Q: The target is an HMA domain-containing protein from Lactobacillaceae: MSGENIMEKTYAVEGMKCQGCVDTVTEKISNVSGVTNASVSLENNNVTVSGDFEENELKSSLDDTHYNIK

The starting antibody Fv, numbered sequentially along each chain, is: VH: QVQLTESGPGLVAPSQSLSITCTVSGFSLSSKNVHWVRQPPGKGLEWLVVIEQNGNTYYNSALKSRLSISKDNSKSQVFLKMNSLQTDDTAMYYCARIGKANYWGQGTTLTVSS VL: DIELTQSPATLSVTPGDSVSLSCRASQSDDLDIHWYQQKSHESPRLLIKYEDELVSGIPSRFSGSGSGTDFTLSINSVETEDFGMYFCQQLYGHPWTFGGGTKLEIK

The predicted pose of the binder on its target:
Amino acid sequence: MSGENIMEKTYAVEGMKCQGCVDTVTEKISNVSGVTNASVSLENNNVTVSGDFEENELKSSLDDTHYNIK
Amino acid sequence: QVQLTESGPGLVAPSQSLSITCTVSGFSLSSKNVHWVRQPPGKGLEWLVVIEQNGNTYYNSALKSRLSISKDNSKSQVFLKMNSLQTDDTAMYYCARIGKANYWGQGTTLTVSS
Amino acid sequence: DIELTQSPATLSVTPGDSVSLSCRASQSDDLDIHWYQQKSHESPRLLIKYEDELVSGIPSRFSGSGSGTDFTLSINSVETEDFGMYFCQQLYGHPWTFGGGTKLEIK
């Protein structure tokens, strides 16, 4: 699709220690406007995010948690 | 610097509605969540509701049928409404940022009395 | 909903005593627990965030610990300004909830 700004980007996520963390981060990131997919890796301490989203909105989605996107 | 200030009616008769406003400064409502918490005299804290930066809302399940929250990002204001007030809704009402940062207003007292 | 049970309801101590305040959660998950102090006619003051992280500016005599369903706020050598109410709060999932509080009072 020419002209679409659909992107996929991987961000480091600090503060994840267990599988429950993955569920929380997945929920928060998936609710950001424009996000079509969020794939969290506890092993790699990151999240891969797809869609047409603003990076600052991803960071703010975790404000109520102790997790941080880098 | 971050500030939150509550303003409300003070005294309301039973069965009426509460409308209180949280005015914020030092941050944008489009980037931060705002919570409401109340505290009856001599009792503990009760979380009521959050409105998130994106407009999503989550309510205390016991009070959900009587509560509504909205905001106007351009005016830096958050609005809490509670219907069908009874005397046990008498409390101090706070708006706050909670989580990584923690900021509370000074609170506004609501008394529900005939 | 996650229920938080704080005990004891009231703790009477002499300044200089060391105390522990308990917060028990009804569910075990990746809970985030904050601890607050509240003095008469004041807004709550955050002491500990995320179970054990001391907030900047809070005296080091305060500490937090715990995991699973059992969390503790400890005060080593209580000072006169420490008397008041203490609340725990969970921030894992909505609705967020507070414990019922522990009153720390002078014996």

A: All structures and outcomes here are computed, not measured, and come from assessing the interface in predicted complexes.

Q: What happens with heavy-chain Asn56 to Thr and light-chain Tyr92 to Pro?

A: The variant ranks better and becomes the running best. The starting design has no reliable predicted placement, so its contacts are unknown. Now light-chain Pro92, in CDR-L3, rests against target Thr24 and Thr65, while heavy-chain Thr56 just grazes target Asn31. A compact, rigid proline may suit that spot, but the mutations' effects cannot be separated.

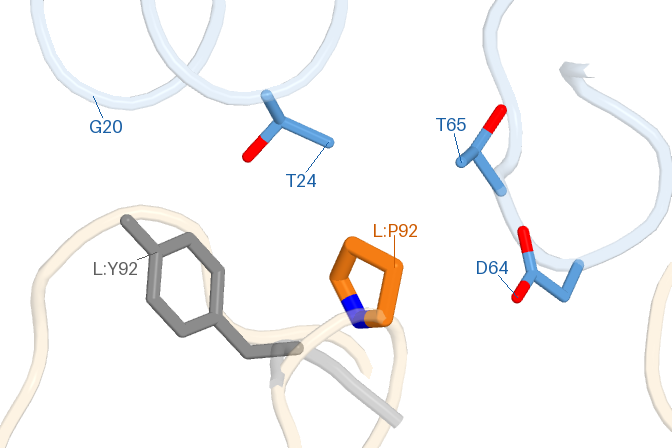
Light-chain Tyr92 to Pro near target Thr24 and Thr65, with the old side chain gray, the new one orange and target residues blue. The close-ups each come from a single predicted structure, whose polar contacts are dashed; the text counts only contacts that most of the models share.

Q: What about light-chain Asp32 to Leu with light-chain Pro92 to Lys?

A: Predicted binding is weaker, so neither is kept. In the running best, light-chain Asp32 hydrogen-bonds to target His66 and the proline lies against the two threonines. The variant cannot be placed with confidence. A long, charged lysine may fit the proline's site poorly, though the leucine could also contribute.

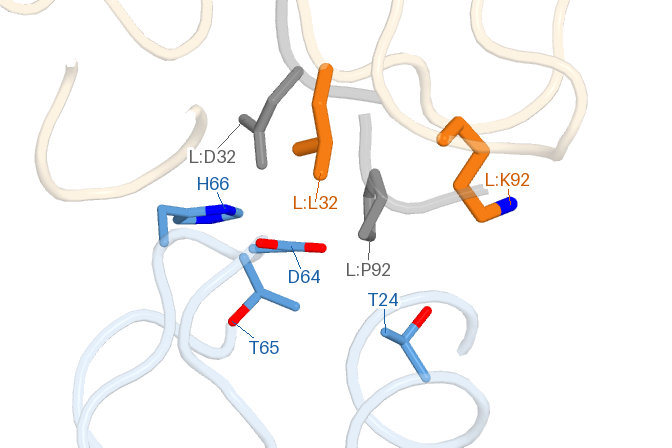
Light-chain Pro92 to Lys and Asp32 to Leu, with target Thr24, Asp64, Thr65 and His66.

Q: How do heavy-chain Thr56 to Asp and light-chain Tyr50 to Asp fare?

A: They rank far worse and are dropped. Light-chain Tyr50, in CDR-L2, covers target Thr65 and His66 and hydrogen-bonds to the Thr65 backbone, whereas the heavy-chain threonine makes little contact. The new binding geometry is uncertain, but trading a ring for a negative charge near target Asp63 and Asp64 is a plausible cause.

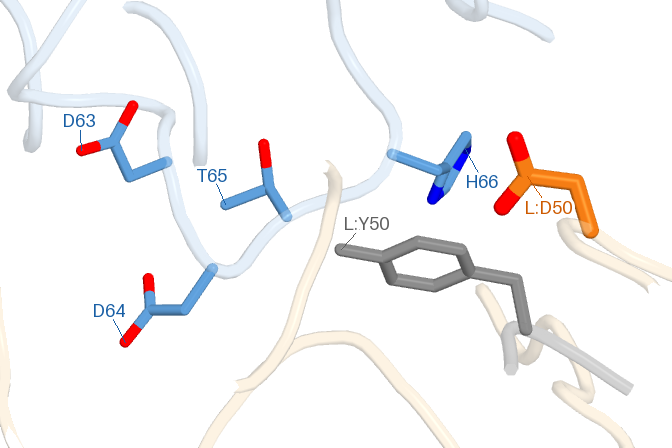
Light-chain Tyr50 to Asp, with target Asp63, Asp64, Thr65 and His66.

Q: And heavy-chain Lys100 to Leu with light-chain Asp29 to Glu?

A: Predicted affinity is far lower, and the running best stands. Heavy-chain Lys100, in CDR-H3, hydrogen-bonds to the backbone of target Leu62, Thr65 and Tyr67, and its own backbone bonds to that of target Asp63. Leucine has no amino group to offer those carbonyls, and no dependable arrangement emerges. Light-chain Asp29 only brushes target Cys18 and Gly20, so losing the lysine probably matters more.

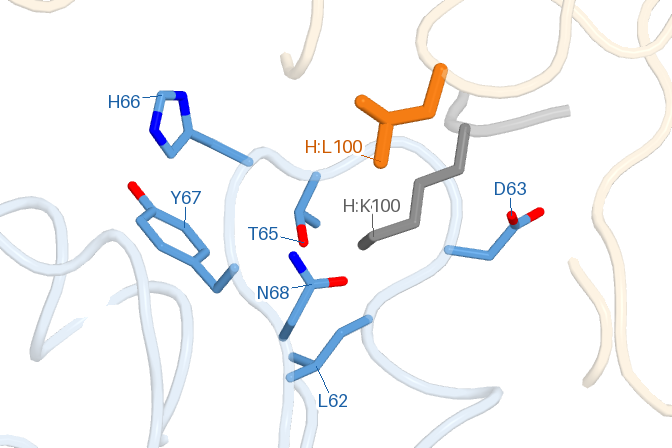
Heavy-chain Lys100 to Leu, with target Leu62, Asp63, Thr65 and Tyr67.

Q: What comes of light-chain Asp30 to Ile and light-chain Trp96 to His?

A: The ranking is about the same, and neither is carried forward. Light-chain Asp30, in CDR-L1, touches target Gly20 and hydrogen-bonds to target Thr24 and Tyr67. Isoleucine gives up those bonds and leans on target Cys18 and Gly20, perhaps compensating with nonpolar contact. Light-chain Trp96 skims target Lys28 and Asp64, and histidine skims only the latter.

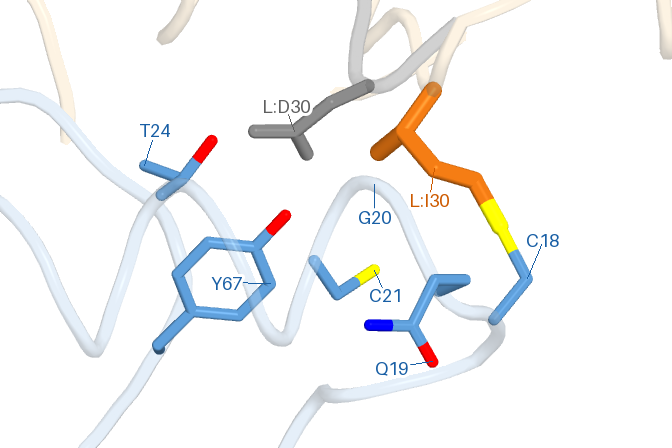
Light-chain Asp30 to Ile, with target Cys18, Gly20, Thr24 and Tyr67.

Q: What does light-chain Asp30 to Glu do alone?

A: Predicted binding is essentially unchanged, so the aspartate stays. The longer glutamate keeps the same contacts and also reaches target Cys21, while light-chain Pro92 picks up target Tyr67. The added contact brings no evident benefit.

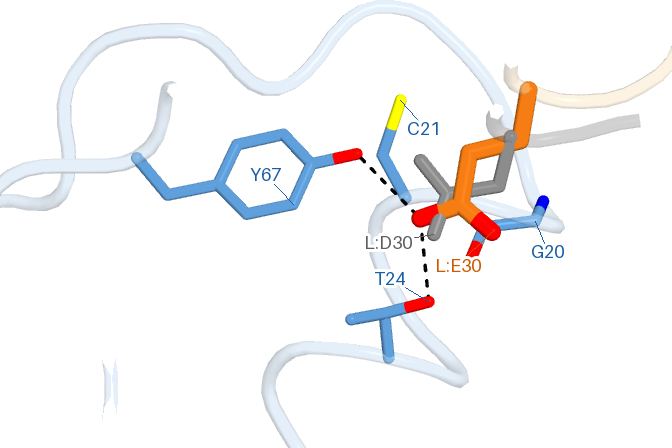
Light-chain Asp30 to Glu, with target Gly20, Cys21, Thr24 and Tyr67.

Q: How about light-chain Tyr50 to Glu with light-chain Leu91 to Val?

A: The pair is predicted to destabilize the complex and is discarded. Light-chain Leu91 has only marginal contact with target Asp64, while the tyrosine lies across target Thr65 and His66. The variant's placement is unreliable, but this again suggests that an acid is a poor substitute for that ring.

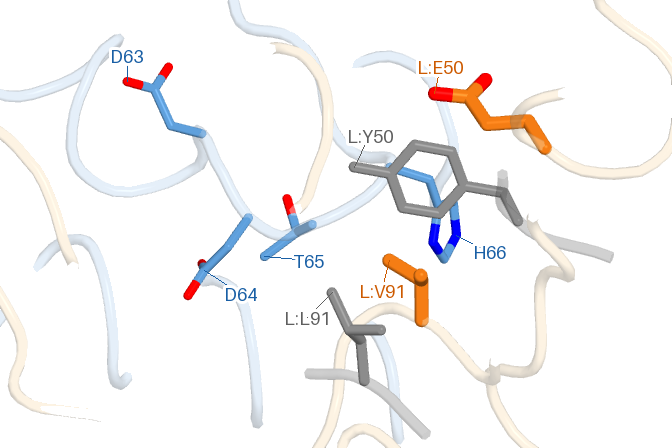
Light-chain Tyr50 to Glu and Leu91 to Val, with target Asp64, Thr65 and His66.

Q: And light-chain Asp30 to Asn?

A: It ranks about level with the running best, which is retained. The neutral amide still touches target Gly20 and hydrogen-bonds to target Thr24 and Tyr67, so this position appears not to need a negative charge.

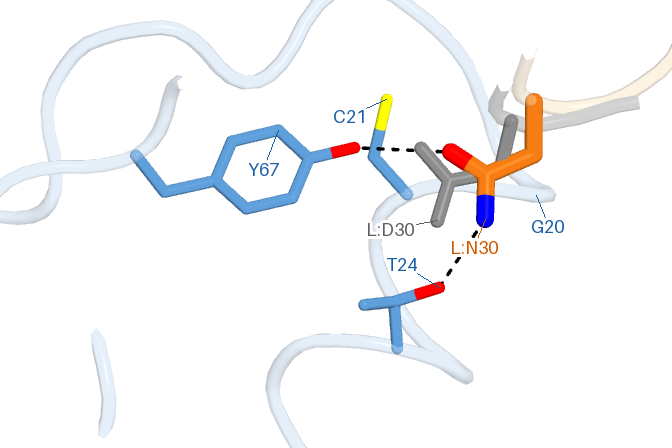
Light-chain Asp30 to Asn, with target Gly20, Thr24 and Tyr67.

Q: What follows from light-chain Asp32 to Ser and light-chain Tyr50 to Trp?

A: Predicted affinity is higher, and both are carried forward. The serine gives up the aspartate's bond to target His66 and has no consistent target contact. Tryptophan loses the tyrosine's backbone hydrogen bond but still covers target Thr65 and His66, and heavy-chain Gln53 now meets target Ser60. Aromatic coverage may matter more than the lost bonds, although neither mutation is tested alone.

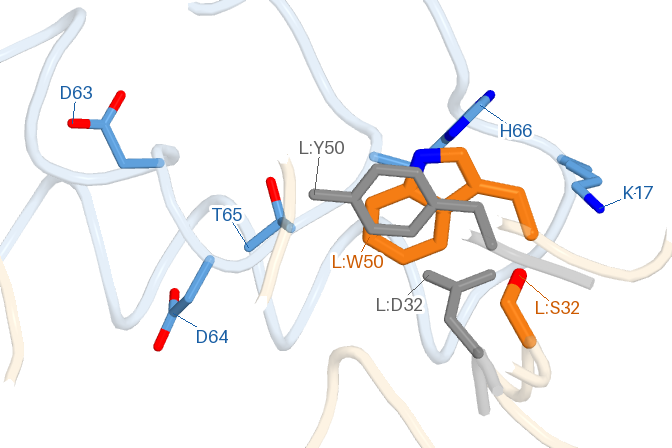
Light-chain Tyr50 to Trp and Asp32 to Ser, with target Thr65 and His66.

Q: What is the effect of heavy-chain Lys32 to Arg?

A: It is predicted to stabilize the complex, giving a new running best. Both side chains form a salt bridge from CDR-H1 to target Asp63. With arginine, heavy-chain Arg97 also bridges to that aspartate, and heavy-chain Gln53 hydrogen-bonds to target Ser60. The gain may come from this better-connected polar network, since the charge is unchanged.

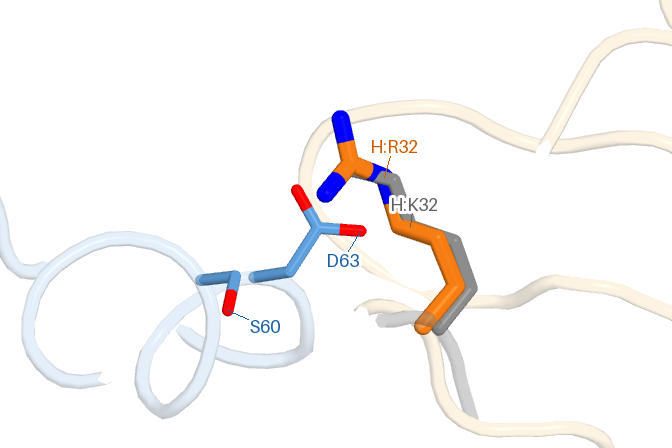
Heavy-chain Lys32 to Arg, with target Ser60 and Asp63.

Q: What about heavy-chain Arg32 to Glu together with heavy-chain Glu52 to Arg?

A: Predicted binding is far weaker, so both are rejected. Each turns a salt bridge into a like-charge encounter: heavy-chain Glu32 faces target Asp63, and heavy-chain Arg52 faces target Lys28. Contacts from neighboring residues to target Asp64, Ser60 and Asn31 also vanish. Removing the old glutamate from beside target Asp64, and a new contact there from light-chain Pro92, evidently do not compensate.

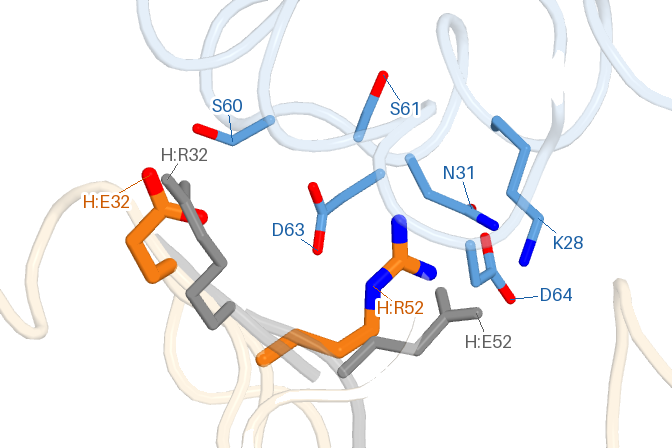
Heavy-chain Glu52 to Arg and Arg32 to Glu, with target Lys28, Asp63 and Asp64.

Q: How do heavy-chain Asn33 to Pro and heavy-chain Arg97 to Thr compare?

A: The variant ranks far worse, and the running best holds. Proline cannot reproduce the asparagine's hydrogen bond to target Asp64, and the short, neutral threonine loses the salt bridge to target Asp63. Heavy-chain Gln53 also loses its bonds to target Ser60 and the Glu57 backbone. New contacts form at target Glu57 and Asn31, but apparently count for less than the partners of the two aspartates.

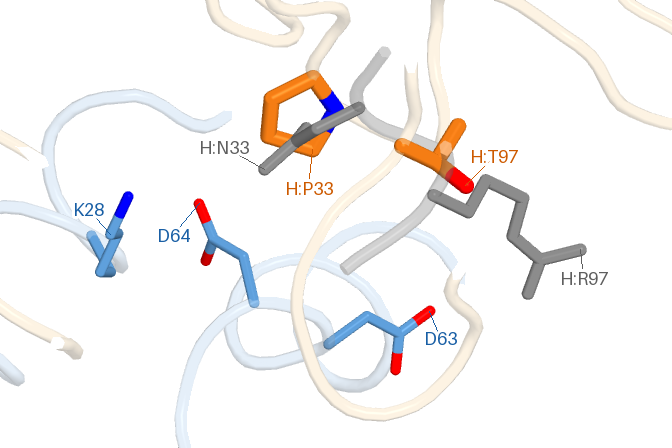
Heavy-chain Asn33 to Pro and Arg97 to Thr, with target Asp63 and Asp64.

Q: And heavy-chain Ile98 to Val?

A: Predicted binding is stronger, and the valine is kept. Either CDR-H3 residue makes only glancing contact with target Asp63 and Asp64, so the effect looks indirect. Heavy-chain His35 gains a hydrogen bond to target Asp64, and heavy-chain Asn33 settles against it. Heavy-chain Glu52 is no longer close to that acid, though it now nears target Glu27. The smaller side chain may let its neighbors fit better.

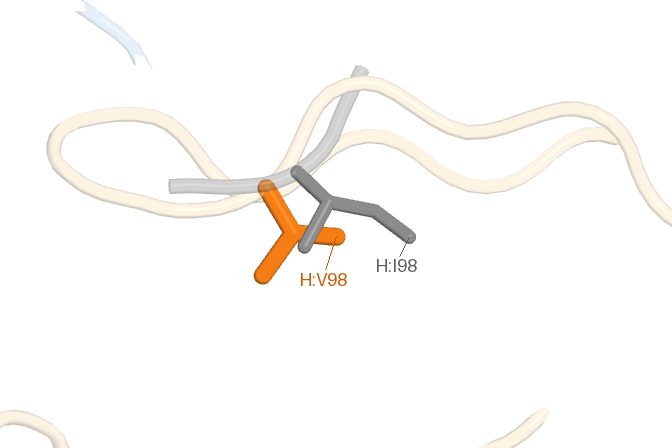
Heavy-chain Ile98 to Val, with no target residue close enough to be drawn.

Q: What happens with heavy-chain Tyr58 to Ser and light-chain Asp30 to Glu?

A: This ranks worse and is set aside. Heavy-chain Tyr58, in CDR-H2, lies against target Glu27 and hydrogen-bonds to target Asn31; serine keeps neither contact. The light-chain glutamate preserves the bonds to target Thr24 and Tyr67, and light-chain Pro92 gains contacts, but light-chain Asp29 loses a bond to the target Gly20 backbone. Since the glutamate alone made little difference in an earlier design, the missing tyrosine is the likelier cause.

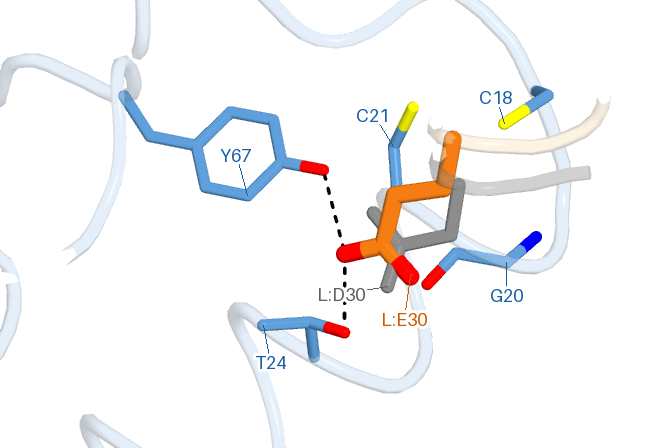
Light-chain Asp30 to Glu, with target Gly20, Cys21, Thr24 and Tyr67.

Q: What about heavy-chain Tyr58 to Arg with heavy-chain Gly99 to Tyr?

A: Predicted affinity is much lower, and neither is adopted. Arginine might seem a match for target Glu27, but it replaces the ring that contacts that residue and lies near target Lys28. Heavy-chain Gly99 sits just off target Asp63, Asp64 and Thr65, where a tyrosine may not fit. With no trustworthy model of the complex, both explanations are tentative.

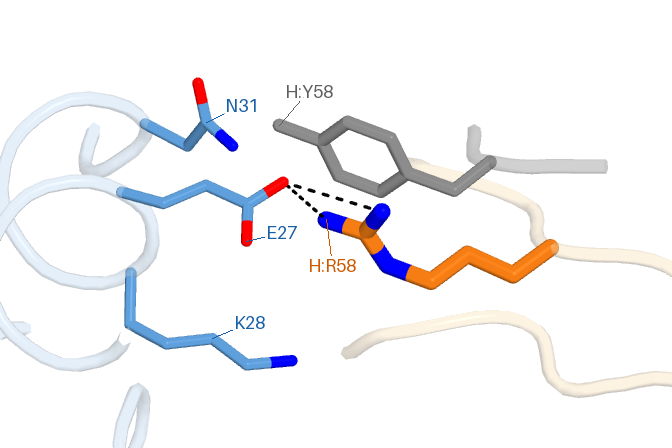
Heavy-chain Tyr58 to Arg, with target Glu27, Lys28 and Asn31.

Q: Which design is best overall?

A: The one combining heavy-chain Lys32 to Arg, Asn56 to Thr and Ile98 to Val with light-chain Asp32 to Ser, Tyr50 to Trp and Tyr92 to Pro. It ranks far better than the start, and its interface is confidently predicted.

Its sequence is: VH: QVQLTESGPGLVAPSQSLSITCTVSGFSLSSRNVHWVRQPPGKGLEWLVVIEQNGTTYYNSALKSRLSISKDNSKSQVFLKMNSLQTDDTAMYYCARVGKANYWGQGTTLTVSS VL: DIELTQSPATLSVTPGDSVSLSCRASQSDDLSIHWYQQKSHESPRLLIKWEDELVSGIPSRFSGSGSGTDFTLSINSVETEDFGMYFCQQLPGHPWTFGGGTKLEIK

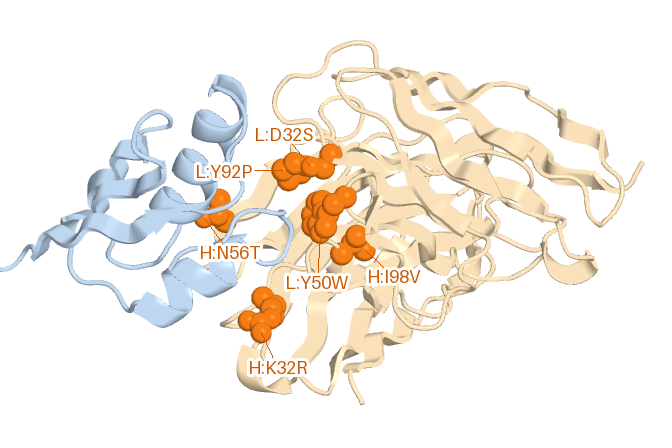
The whole final complex, with the target pale blue, the binder pale orange and side chains that differ from the start as orange spheres.

Q: What does this target want from a binder?

A: The predictions favor close complementarity to the target loop from Asp63 to Tyr67. Heavy-chain Arg32 and Arg97 supply positive charge for target Asp63, heavy-chain Asn33 and His35 hydrogen-bond to target Asp64, and heavy-chain Lys100 engages the loop's backbone. Valine is preferred to isoleucine nearby, at heavy-chain position 98. An aromatic ring at light-chain position 50 covers target Thr65 and His66, with the compact light-chain Pro92 against target Thr24 and Thr65.

Along the adjacent target helix, they favor an acid at heavy-chain position 52 for target Lys28, and tyrosine at heavy-chain position 58 for target Glu27 and Asn31. Light-chain position 30 tolerates several side chains.

The changes to avoid, all inferred from paired mutations, are reversing the salt-bridge charges, removing the loop's polar partners, putting an acid at light-chain position 50, losing heavy-chain Tyr58 and, less certainly, adding bulk at heavy-chain Gly99.